# Antibody variants against human RBM12

The target is human RNA-binding protein 12 (RBM12).

Target sequence (residues cited without a prefix): FCVYLKGLPFEAENKHVIDFFKKLDIVEDSIYIAYGPNGKATGEGFVEFRNEADYKAALCRHKQYMGNRFIQVHPITK

Starting antibody Fv (heavy chain H: and light chain L:, each numbered sequentially): VH: QVQLVQSGAEVKKPGASVKVSCKASGYTFTSYYMNWVRQAPRQGLEWMGMIQPSEDETMYAQKFKDRVTMTRDTSTSTVYMELSSLRSEDTAVYYCARSGYDTGDDYFDYWGQGTLVTVSS VL: DIVMTQTPLSLSVTPGQPASISCRSSESLLYTNGETYFYWYLHKPGQPPQLLIYLGSNRASGVPDRFSGSGSGTDFTLKISRVEAEDVGVYYCMQIIEIPYTFGGGTKVEIK

Here is the predicted structure of the unmutated complex.
């Protein structure tokens, strides 16, 4: 039960992803934030959820805000 | 037939507060953000903040964060904007405007008629 | 905050002639989904603002095709191919890529 994140702020850290999905049962070790060669976040990330109910709730947070920018939350296909 | 109807004009003294209402009809109230935008005389438009009525969650422009409070009453489909510690530069027409969540409908599509707030001593 | 700079501040146009309004943002308005979160509004006297262009170049419903938006990243243009009397008002650009949402300073369009 994994989602793909777009629009992460340059300064995004794992704690910001945890807070964005607060009250959902996330696999904290699964949090991945993509960084470019300059050490800045590219705006992409991934996170896994422990159950289907929390995964579906996570998809509903699409276009909600992390700081001053909205985050897109998409289902992952392999 | 989406309609946003705002409360009437207000005259206030400096240091007072004003609370402007915006009653929504013709759509599912909790499915849209409600934004507040103001325009001072001979000035441009200025976004103040928004409320997500379903979650009672607010986002304010930093300029207004310490003085503005946005609330809603889902039973009457009404949003309120309260601005405290009024100054003469807060004299403006205040608009409510709804916006959607999704790309392609996240612009301000319907606006209230505006509420003139005059702050004078 | 993203600064939106409009030029010119005002335009006086002979009816039937073209008009062009520019807006520059201090940061890119292109989001990672490939969309540009840039908008044009018209504020006519005595009315609330009305949407003309959304997501950079799309005309809103009911907006005449004499209005067109173009541009990319940080530089945007609104063109009116033939200005009519009903087009009088103040035009504003706006971004919603980040909070606070910000407007340009406005361009007043008048008929000569």
């Amino acid at each position: 039960f994994c989602v793909y994140l777009k629009g992460l702020p340059f300064e995004a850290e794992n704690k910001h992803v945890i807070d964005f999905f607060k009250k959902l049962d996330i696999v904290e070790d699964s949090i991945y934030i993509a960084y470019g060669p300059n050490g800045k976040a590219t705006g992409e990330g991934f996170v896994e959820f422990r159950n289907e109910a929390d995964y579906k709730a996570a998809l509903c947070r699409h276009k909600q805000y992390m700081g001053n920018r909205f985050i897109q939350v998409h289902p992952i296909t392999k | 037939q989406v309609q946003l109807v705002q409360s009437g004009a207000e005259v206030k003294k400096p240091g007072a507060s004003v609370k402007v209402s915006c009653k929504a009809s013709g759509y599912t109230f909790t499915s849209y953000y409600m934004n507040w935008v103001r325009q001072a005389p001979r000035q441009g438009l200025e976004w103040m903040g928004m409320i997500q009525p379903s979650e009672d969650e607010t986002m304010y422009a930093q300029k207004f964060k310490d003085r503005v409070t946005m609330t809603r009453d889902t039973s009457t489909s009404t949003v309120y904007m309260e601005l405290s510690s009024l100054r003469s530069e807060d004299t403006a027409v205040y608009y409510c405007a709804r916006s959607g969540y999704d790309t392609g409908d996240d612009y301000f599509d319907y606006w209230g008629q505006g509420t003139l707030v005059t702050v004078s001593s | 905050d993203i600064v939106m700079t409009q030029t010119p501040l005002s335009l006086s146009v002979t009816p039937g002639q073209p008009a062009s309004i520019s807006c520059r943002s201090s940061e890119s308005l292109l989001y990672t989904n490939g969309e540009t979160y840039f908008y044009w509004y018209l504020h006519k006297p005595g009315q609330p603002p009305q949407l003309l262009i959304y997501l950079g170049s799309n005309r809103a419903s009911g907006v005449p095709d004499r209005f067109s938006g173009s541009g990319s990243g940080t530089d945007f243009t609104l063109k009116i191919s033939r200005v009519e009397a009903e087009d009088v008002g103040v035009y504003y650009c706006m971004q919603i890529i980040e909070i606070p949402y910000t407007f340009g300073g406005g361009t007043k369009v008048e008929i000569k």

All structures and outcomes described here come from computational prediction, not from laboratory measurement.

## The light-chain loops

The first candidate carries L:Ile99→Lys in CDR-L3 and is predicted to bind worse than the starting design. Neither antibody can be placed reliably on the target, so contacts offer no explanation. The start remains the reference, the best design so far, on which the next candidate is built.

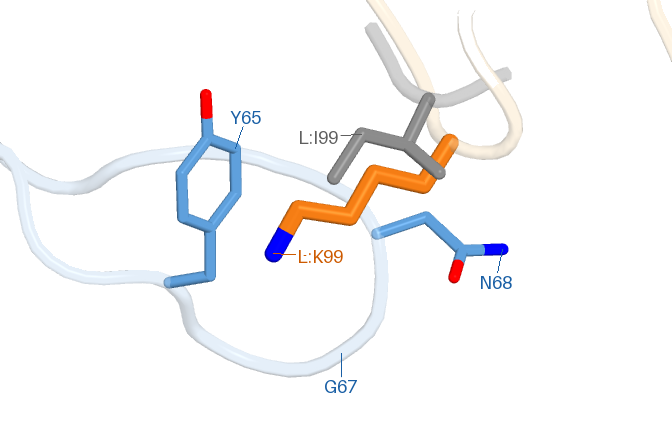
L:Ile99→Lys near target Tyr65, Gly67 and Asn68, with the old side chain in gray, the new one in orange and target residues in blue. Each close-up shows one of several predicted models, with close polar atoms joined by dashes; the description keeps to bonds found in a majority of the models.

With L:Asn33→Asp in CDR-L1, predicted affinity rises sharply. The antibody now takes a well-defined position, in which L:Asp33 lies against target Gln72 and forms a hydrogen bond with it. Aspartate keeps roughly the shape of asparagine but adds a negative charge, which may suit a target surface bearing Lys6, Lys63 and Arg69. This candidate becomes the reference.

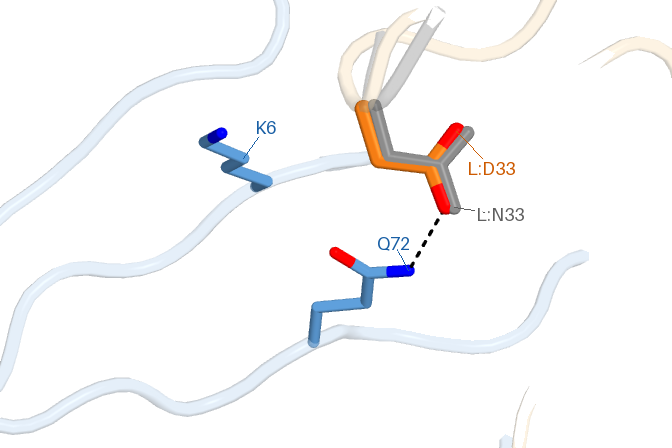
L:Asn33→Asp with target Lys6 and Gln72.

Combining L:Glu98→Leu and L:Ile99→Phe in CDR-L3 is predicted to destabilize the complex severely. In the reference, L:Glu98 rests against target Asn68 and Arg69 and forms a salt bridge with the arginine. L:Ile99 packs against Tyr65 and Asn68, and its backbone hydrogen-bonds to that of Asn68. The candidate has no reliable binding geometry. Losing the charge pair is a plausible cause, but the two replacements cannot be judged separately here.

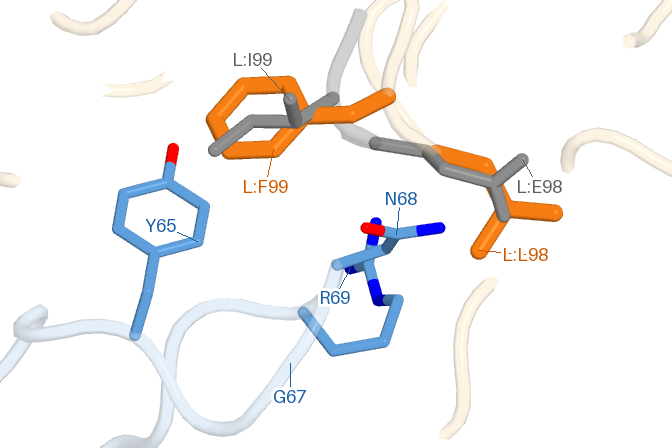
L:Glu98→Leu and L:Ile99→Phe with target Tyr65, Gly67, Asn68 and Arg69.

On its own, L:Glu98→Arg is expected to give a much weaker binder. The antibody's placement again becomes uncertain. The replacement puts a positive charge where glutamate paired with target Arg69, probably turning attraction into repulsion, and the reference keeps L:Glu98.

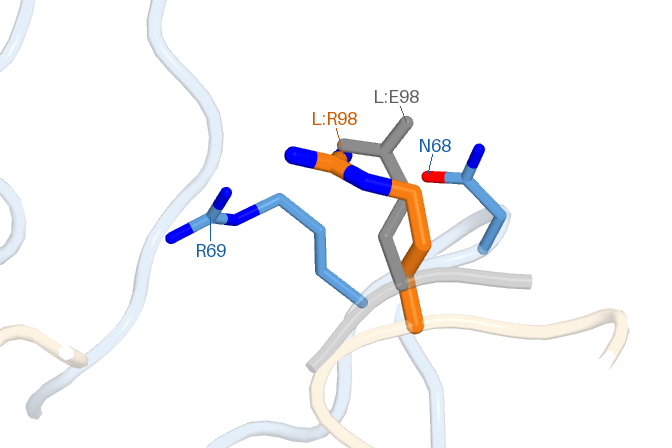
L:Glu98→Arg beside target Asn68 and Arg69.

## Both chains around target Tyr65 and Phe70

A candidate pairing H:Met59→Trp in CDR-H2 with L:Ile99→Phe is predicted to bind worse. Both aromatic rings lie against target Tyr65, as the old side chains do, and L:Phe99 preserves the contacts with Asn68. The differences appear in CDR-L1. L:Glu27 loses a salt bridge with Arg69 and L:Tyr31 loses a hydrogen bond to the Lys6 backbone, while the L:Thr32 backbone gains one to Lys6. The added bulk may shift the antibody on its site. Neither replacement is kept.

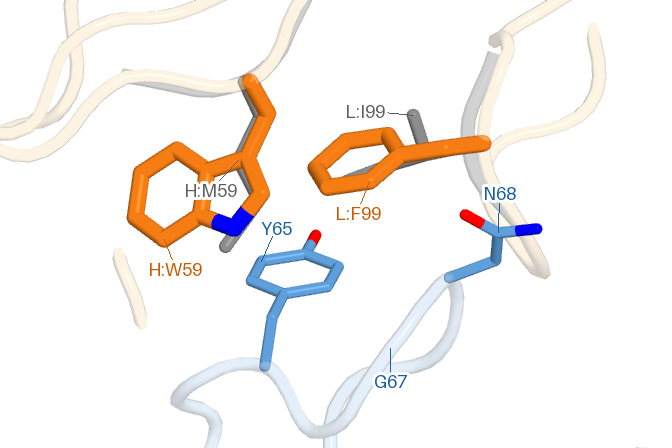
H:Met59→Trp and L:Ile99→Phe with target Tyr65, Gly67 and Asn68.

When H:Asp106→Trp in CDR-H3 accompanies L:Tyr31→Asp in CDR-L1, predicted affinity falls. In the reference, H:Asp106 forms a salt bridge with target Lys63. L:Tyr31 lies across Gly7, Phe70 and Gln72 and hydrogen-bonds to the backbones of Lys6 and Phe70. A short aspartate is unlikely to do the work of that ring, although the tryptophan could also be responsible. The candidate yields no dependable arrangement of the complex and is set aside.

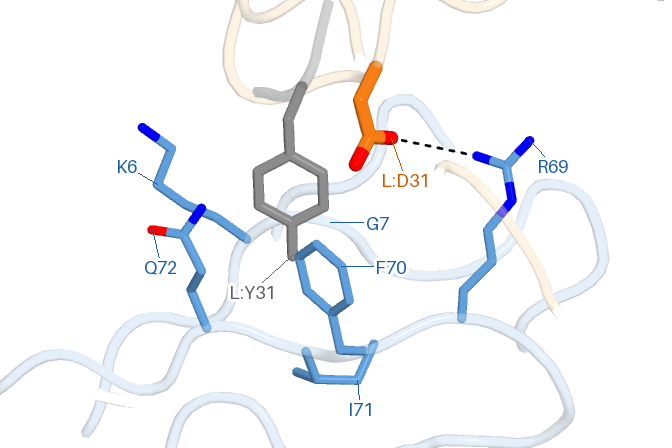
L:Tyr31→Asp among target residues including Lys6, Gly7, Phe70 and Gln72.

Together, H:Asp106→Tyr and L:Ile99→Leu are predicted to stabilize the complex greatly. H:Tyr106 gives up the salt bridge with target Lys63, hydrogen-bonds to that residue's backbone instead, and packs against Tyr65 and Phe70. L:Leu99 reproduces the contacts of isoleucine. Elsewhere, L:Thr32 gains hydrogen bonds to Lys6 and Gln72, and L:Asp33 forms a salt bridge with Lys63. H:Tyr33 and H:Tyr101 lose their hydrogen bonds to Lys63, and L:Tyr31 loses its bond to Lys6.

The new aromatic packing is a reasonable explanation, but leucine may also fit better, so the gain belongs to the pair. Both replacements enter the reference.

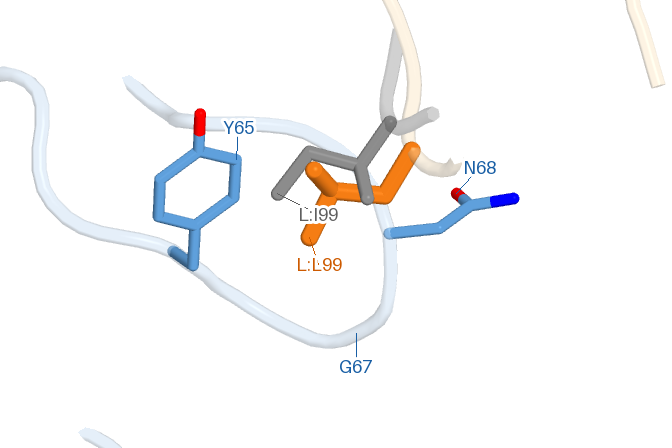
L:Ile99→Leu with target Tyr65, Gly67 and Asn68.

## CDR-L3 near target Arg69 and Phe70

L:Ile96→Asn leaves predicted affinity essentially unchanged. Either side chain only grazes target Phe70. The H:Tyr101 backbone gains a hydrogen bond to Gln64 and L:Ile97 settles against Arg69, while the salt bridge between L:Asp33 and Lys63 disappears. These changes may offset one another, and the reference stands.

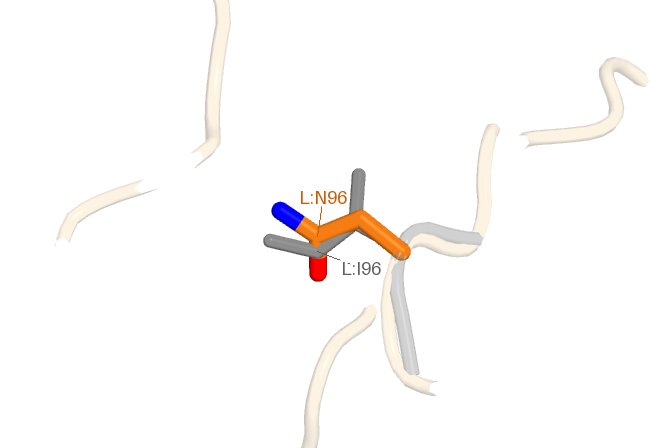
L:Ile96→Asn, with no target residue close enough to be drawn.

The candidate with L:Glu98→Trp is expected to be a weaker binder. Tryptophan still lies against target Asn68 and Arg69, and L:Tyr31 gains contact with Arg69, but the salt bridge from L:Glu98 is gone. Read alongside the arginine variant, this suggests that the position needs its negative charge and that packing is an inadequate substitute. Glutamate stays.

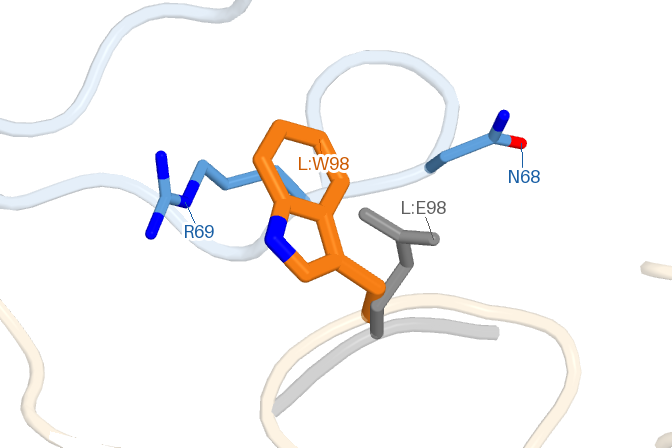
L:Glu98→Trp beside target Asn68 and Arg69.

After L:Ile97→His, predicted affinity falls. Isoleucine makes only glancing contact with target Asn68, Arg69 and Phe70, whereas histidine hydrogen-bonds to Arg69 through both backbone and side chain. Arg69 also gains packing with L:Tyr31 but loses it with L:Glu98. The new bonds may come at the expense of a better arrangement around the arginine. The reference retains isoleucine.

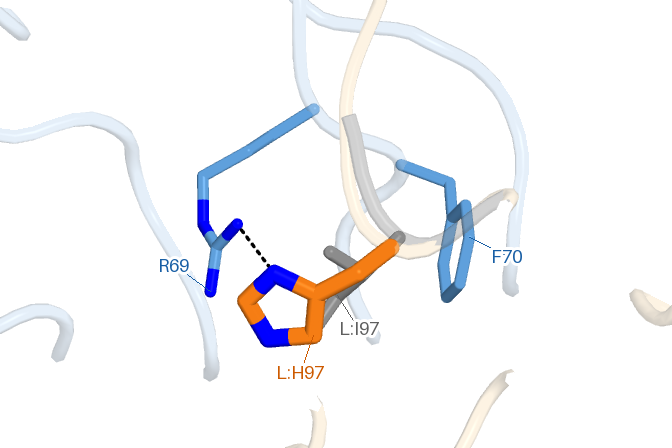
L:Ile97→His with target Arg69 and Phe70.

With L:Ile96→Ser, the antibody is predicted to bind better. Serine, like isoleucine, scarcely reaches target Phe70, and L:Asp33 loses its salt bridge with Lys63, so the contacts do not account for the gain. Because asparagine makes no difference here, small size may matter more than polarity. This candidate becomes the reference.

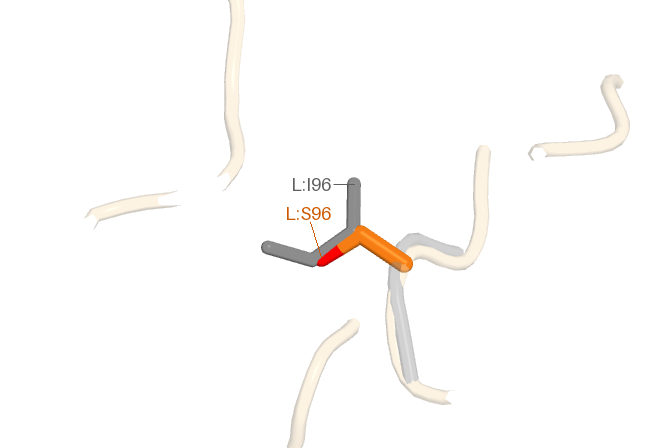
L:Ile96→Ser, with no target residue near enough to appear.

## CDR-H3 and CDR-L1 around target Lys63

The pair H:Met59→Glu and H:Tyr106→Gln is predicted to bind far worse. Both new side chains merely brush target Tyr65, and glutamine keeps neither the tyrosine's packing with Phe70 nor its bond to the Lys63 backbone. H:Tyr101 loses its packing with Gln64, as does L:Tyr31 with Gly7. Lys63 trades a hydrogen bond with the H:Gly104 backbone for one with that of H:Thr103, and pairs again with L:Asp33. The two polar replacements probably cover the target's aromatic rings poorly, though their separate effects are unknown. Both are discarded.

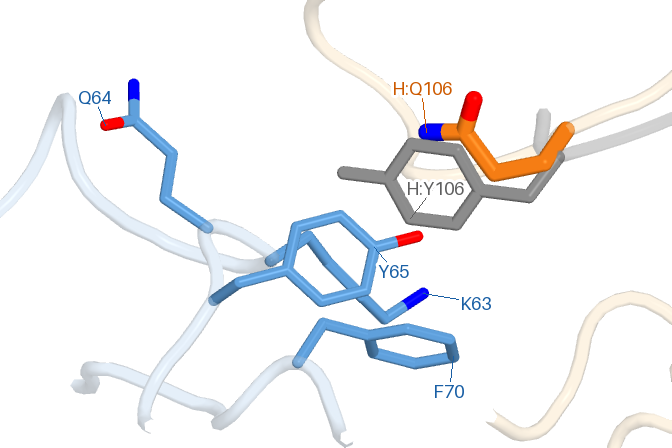
H:Tyr106→Gln with target Lys63, Gln64, Tyr65 and Phe70.

In CDR-L1, L:Tyr37→Lys is predicted to destabilize the complex strongly. Tyrosine hydrogen-bonds to target Lys63 and rests against Phe70. Lysine keeps the Phe70 contact but brings its positive charge close to Lys63, making repulsion a likely cause. Hydrogen bonds from the H:Gly104 backbone to Lys63 and from the L:Thr32 backbone to Lys6 also vanish, as does the packing of L:Tyr31 against Gly7. New salt bridges from L:Asp33 and L:Glu35 to Lys63 and a hydrogen bond from H:Tyr33 to Gln64 do not compensate, so tyrosine stays.

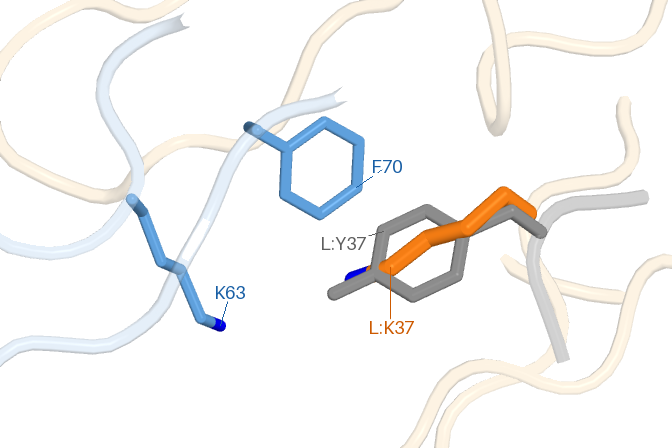
L:Tyr37→Lys with target Lys63 and Phe70.

H:Thr103→Leu in CDR-H3 is expected to produce a weaker binder. Both residues make only marginal contact with target Lys63, but the neighboring H:Gly104 loses its backbone hydrogen bond to that lysine. Meanwhile, L:Tyr31 and L:Asp33 gain contacts with Lys63, and H:Tyr33 hydrogen-bonds to Gln64. Leucine may act indirectly, by altering the shape of the loop. The reference is unchanged.

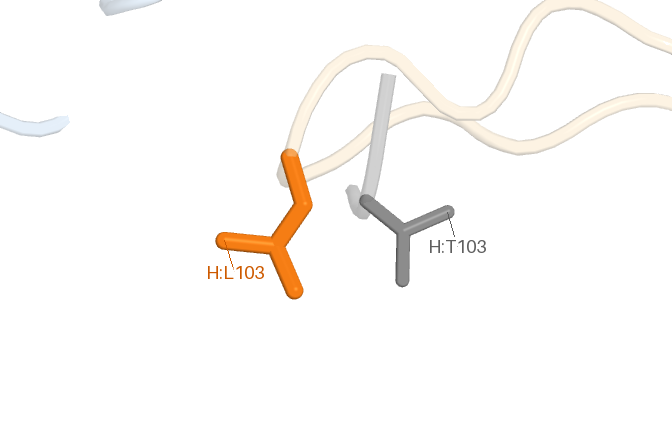
H:Thr103→Leu, with no target residue within drawing range.

## The whole interface

The best design in the series carries L:Asn33→Asp, L:Ile96→Ser, L:Ile99→Leu and H:Asp106→Tyr. Its interface is modeled with confidence, and it is predicted to bind far better than the start.

Final sequence: VH: QVQLVQSGAEVKKPGASVKVSCKASGYTFTSYYMNWVRQAPRQGLEWMGMIQPSEDETMYAQKFKDRVTMTRDTSTSTVYMELSSLRSEDTAVYYCARSGYDTGDYYFDYWGQGTLVTVSS VL: DIVMTQTPLSLSVTPGQPASISCRSSESLLYTDGETYFYWYLHKPGQPPQLLIYLGSNRASGVPDRFSGSGSGTDFTLKISRVEAEDVGVYYCMQSIELPYTFGGGTKVEIK

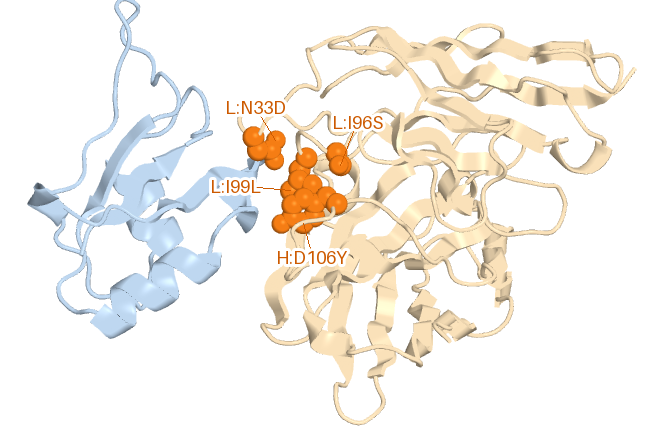
The final complex, with the target in pale blue, the antibody in pale orange and side chains that differ from the start as orange spheres.

The predictions favor aromatic and nonpolar side chains over target Tyr65 and Phe70. H:Tyr106 spans both rings, H:Met50, H:Met59 and L:Leu99 pack against Tyr65, and L:Tyr31 and L:Tyr37 meet Phe70. Tyrosine seems well suited because it can hydrogen-bond as well as pack: H:Tyr106 and L:Tyr37 bond to Lys63, L:Tyr31 to the Phe70 backbone, and L:Tyr101 to Tyr65.

Around this core, they favor acidic side chains at L:Glu98, opposite Arg69, and at L:Asp33, together with a small residue at L:Ser96. Backbone hydrogen bonds from H:Gly104 to Lys63, L:Thr32 to Lys6 and L:Leu99 to Asn68 accompany these contacts.

They disfavor positive charges facing Lys63 or Arg69, paired polar replacements over Tyr65, and the combined bulk of H:Trp59 and L:Phe99. Even at lightly engaged positions such as L:Ile97 and H:Thr103, a replacement that brings new contacts can lower predicted affinity, so each added bond should be weighed against the contacts it displaces.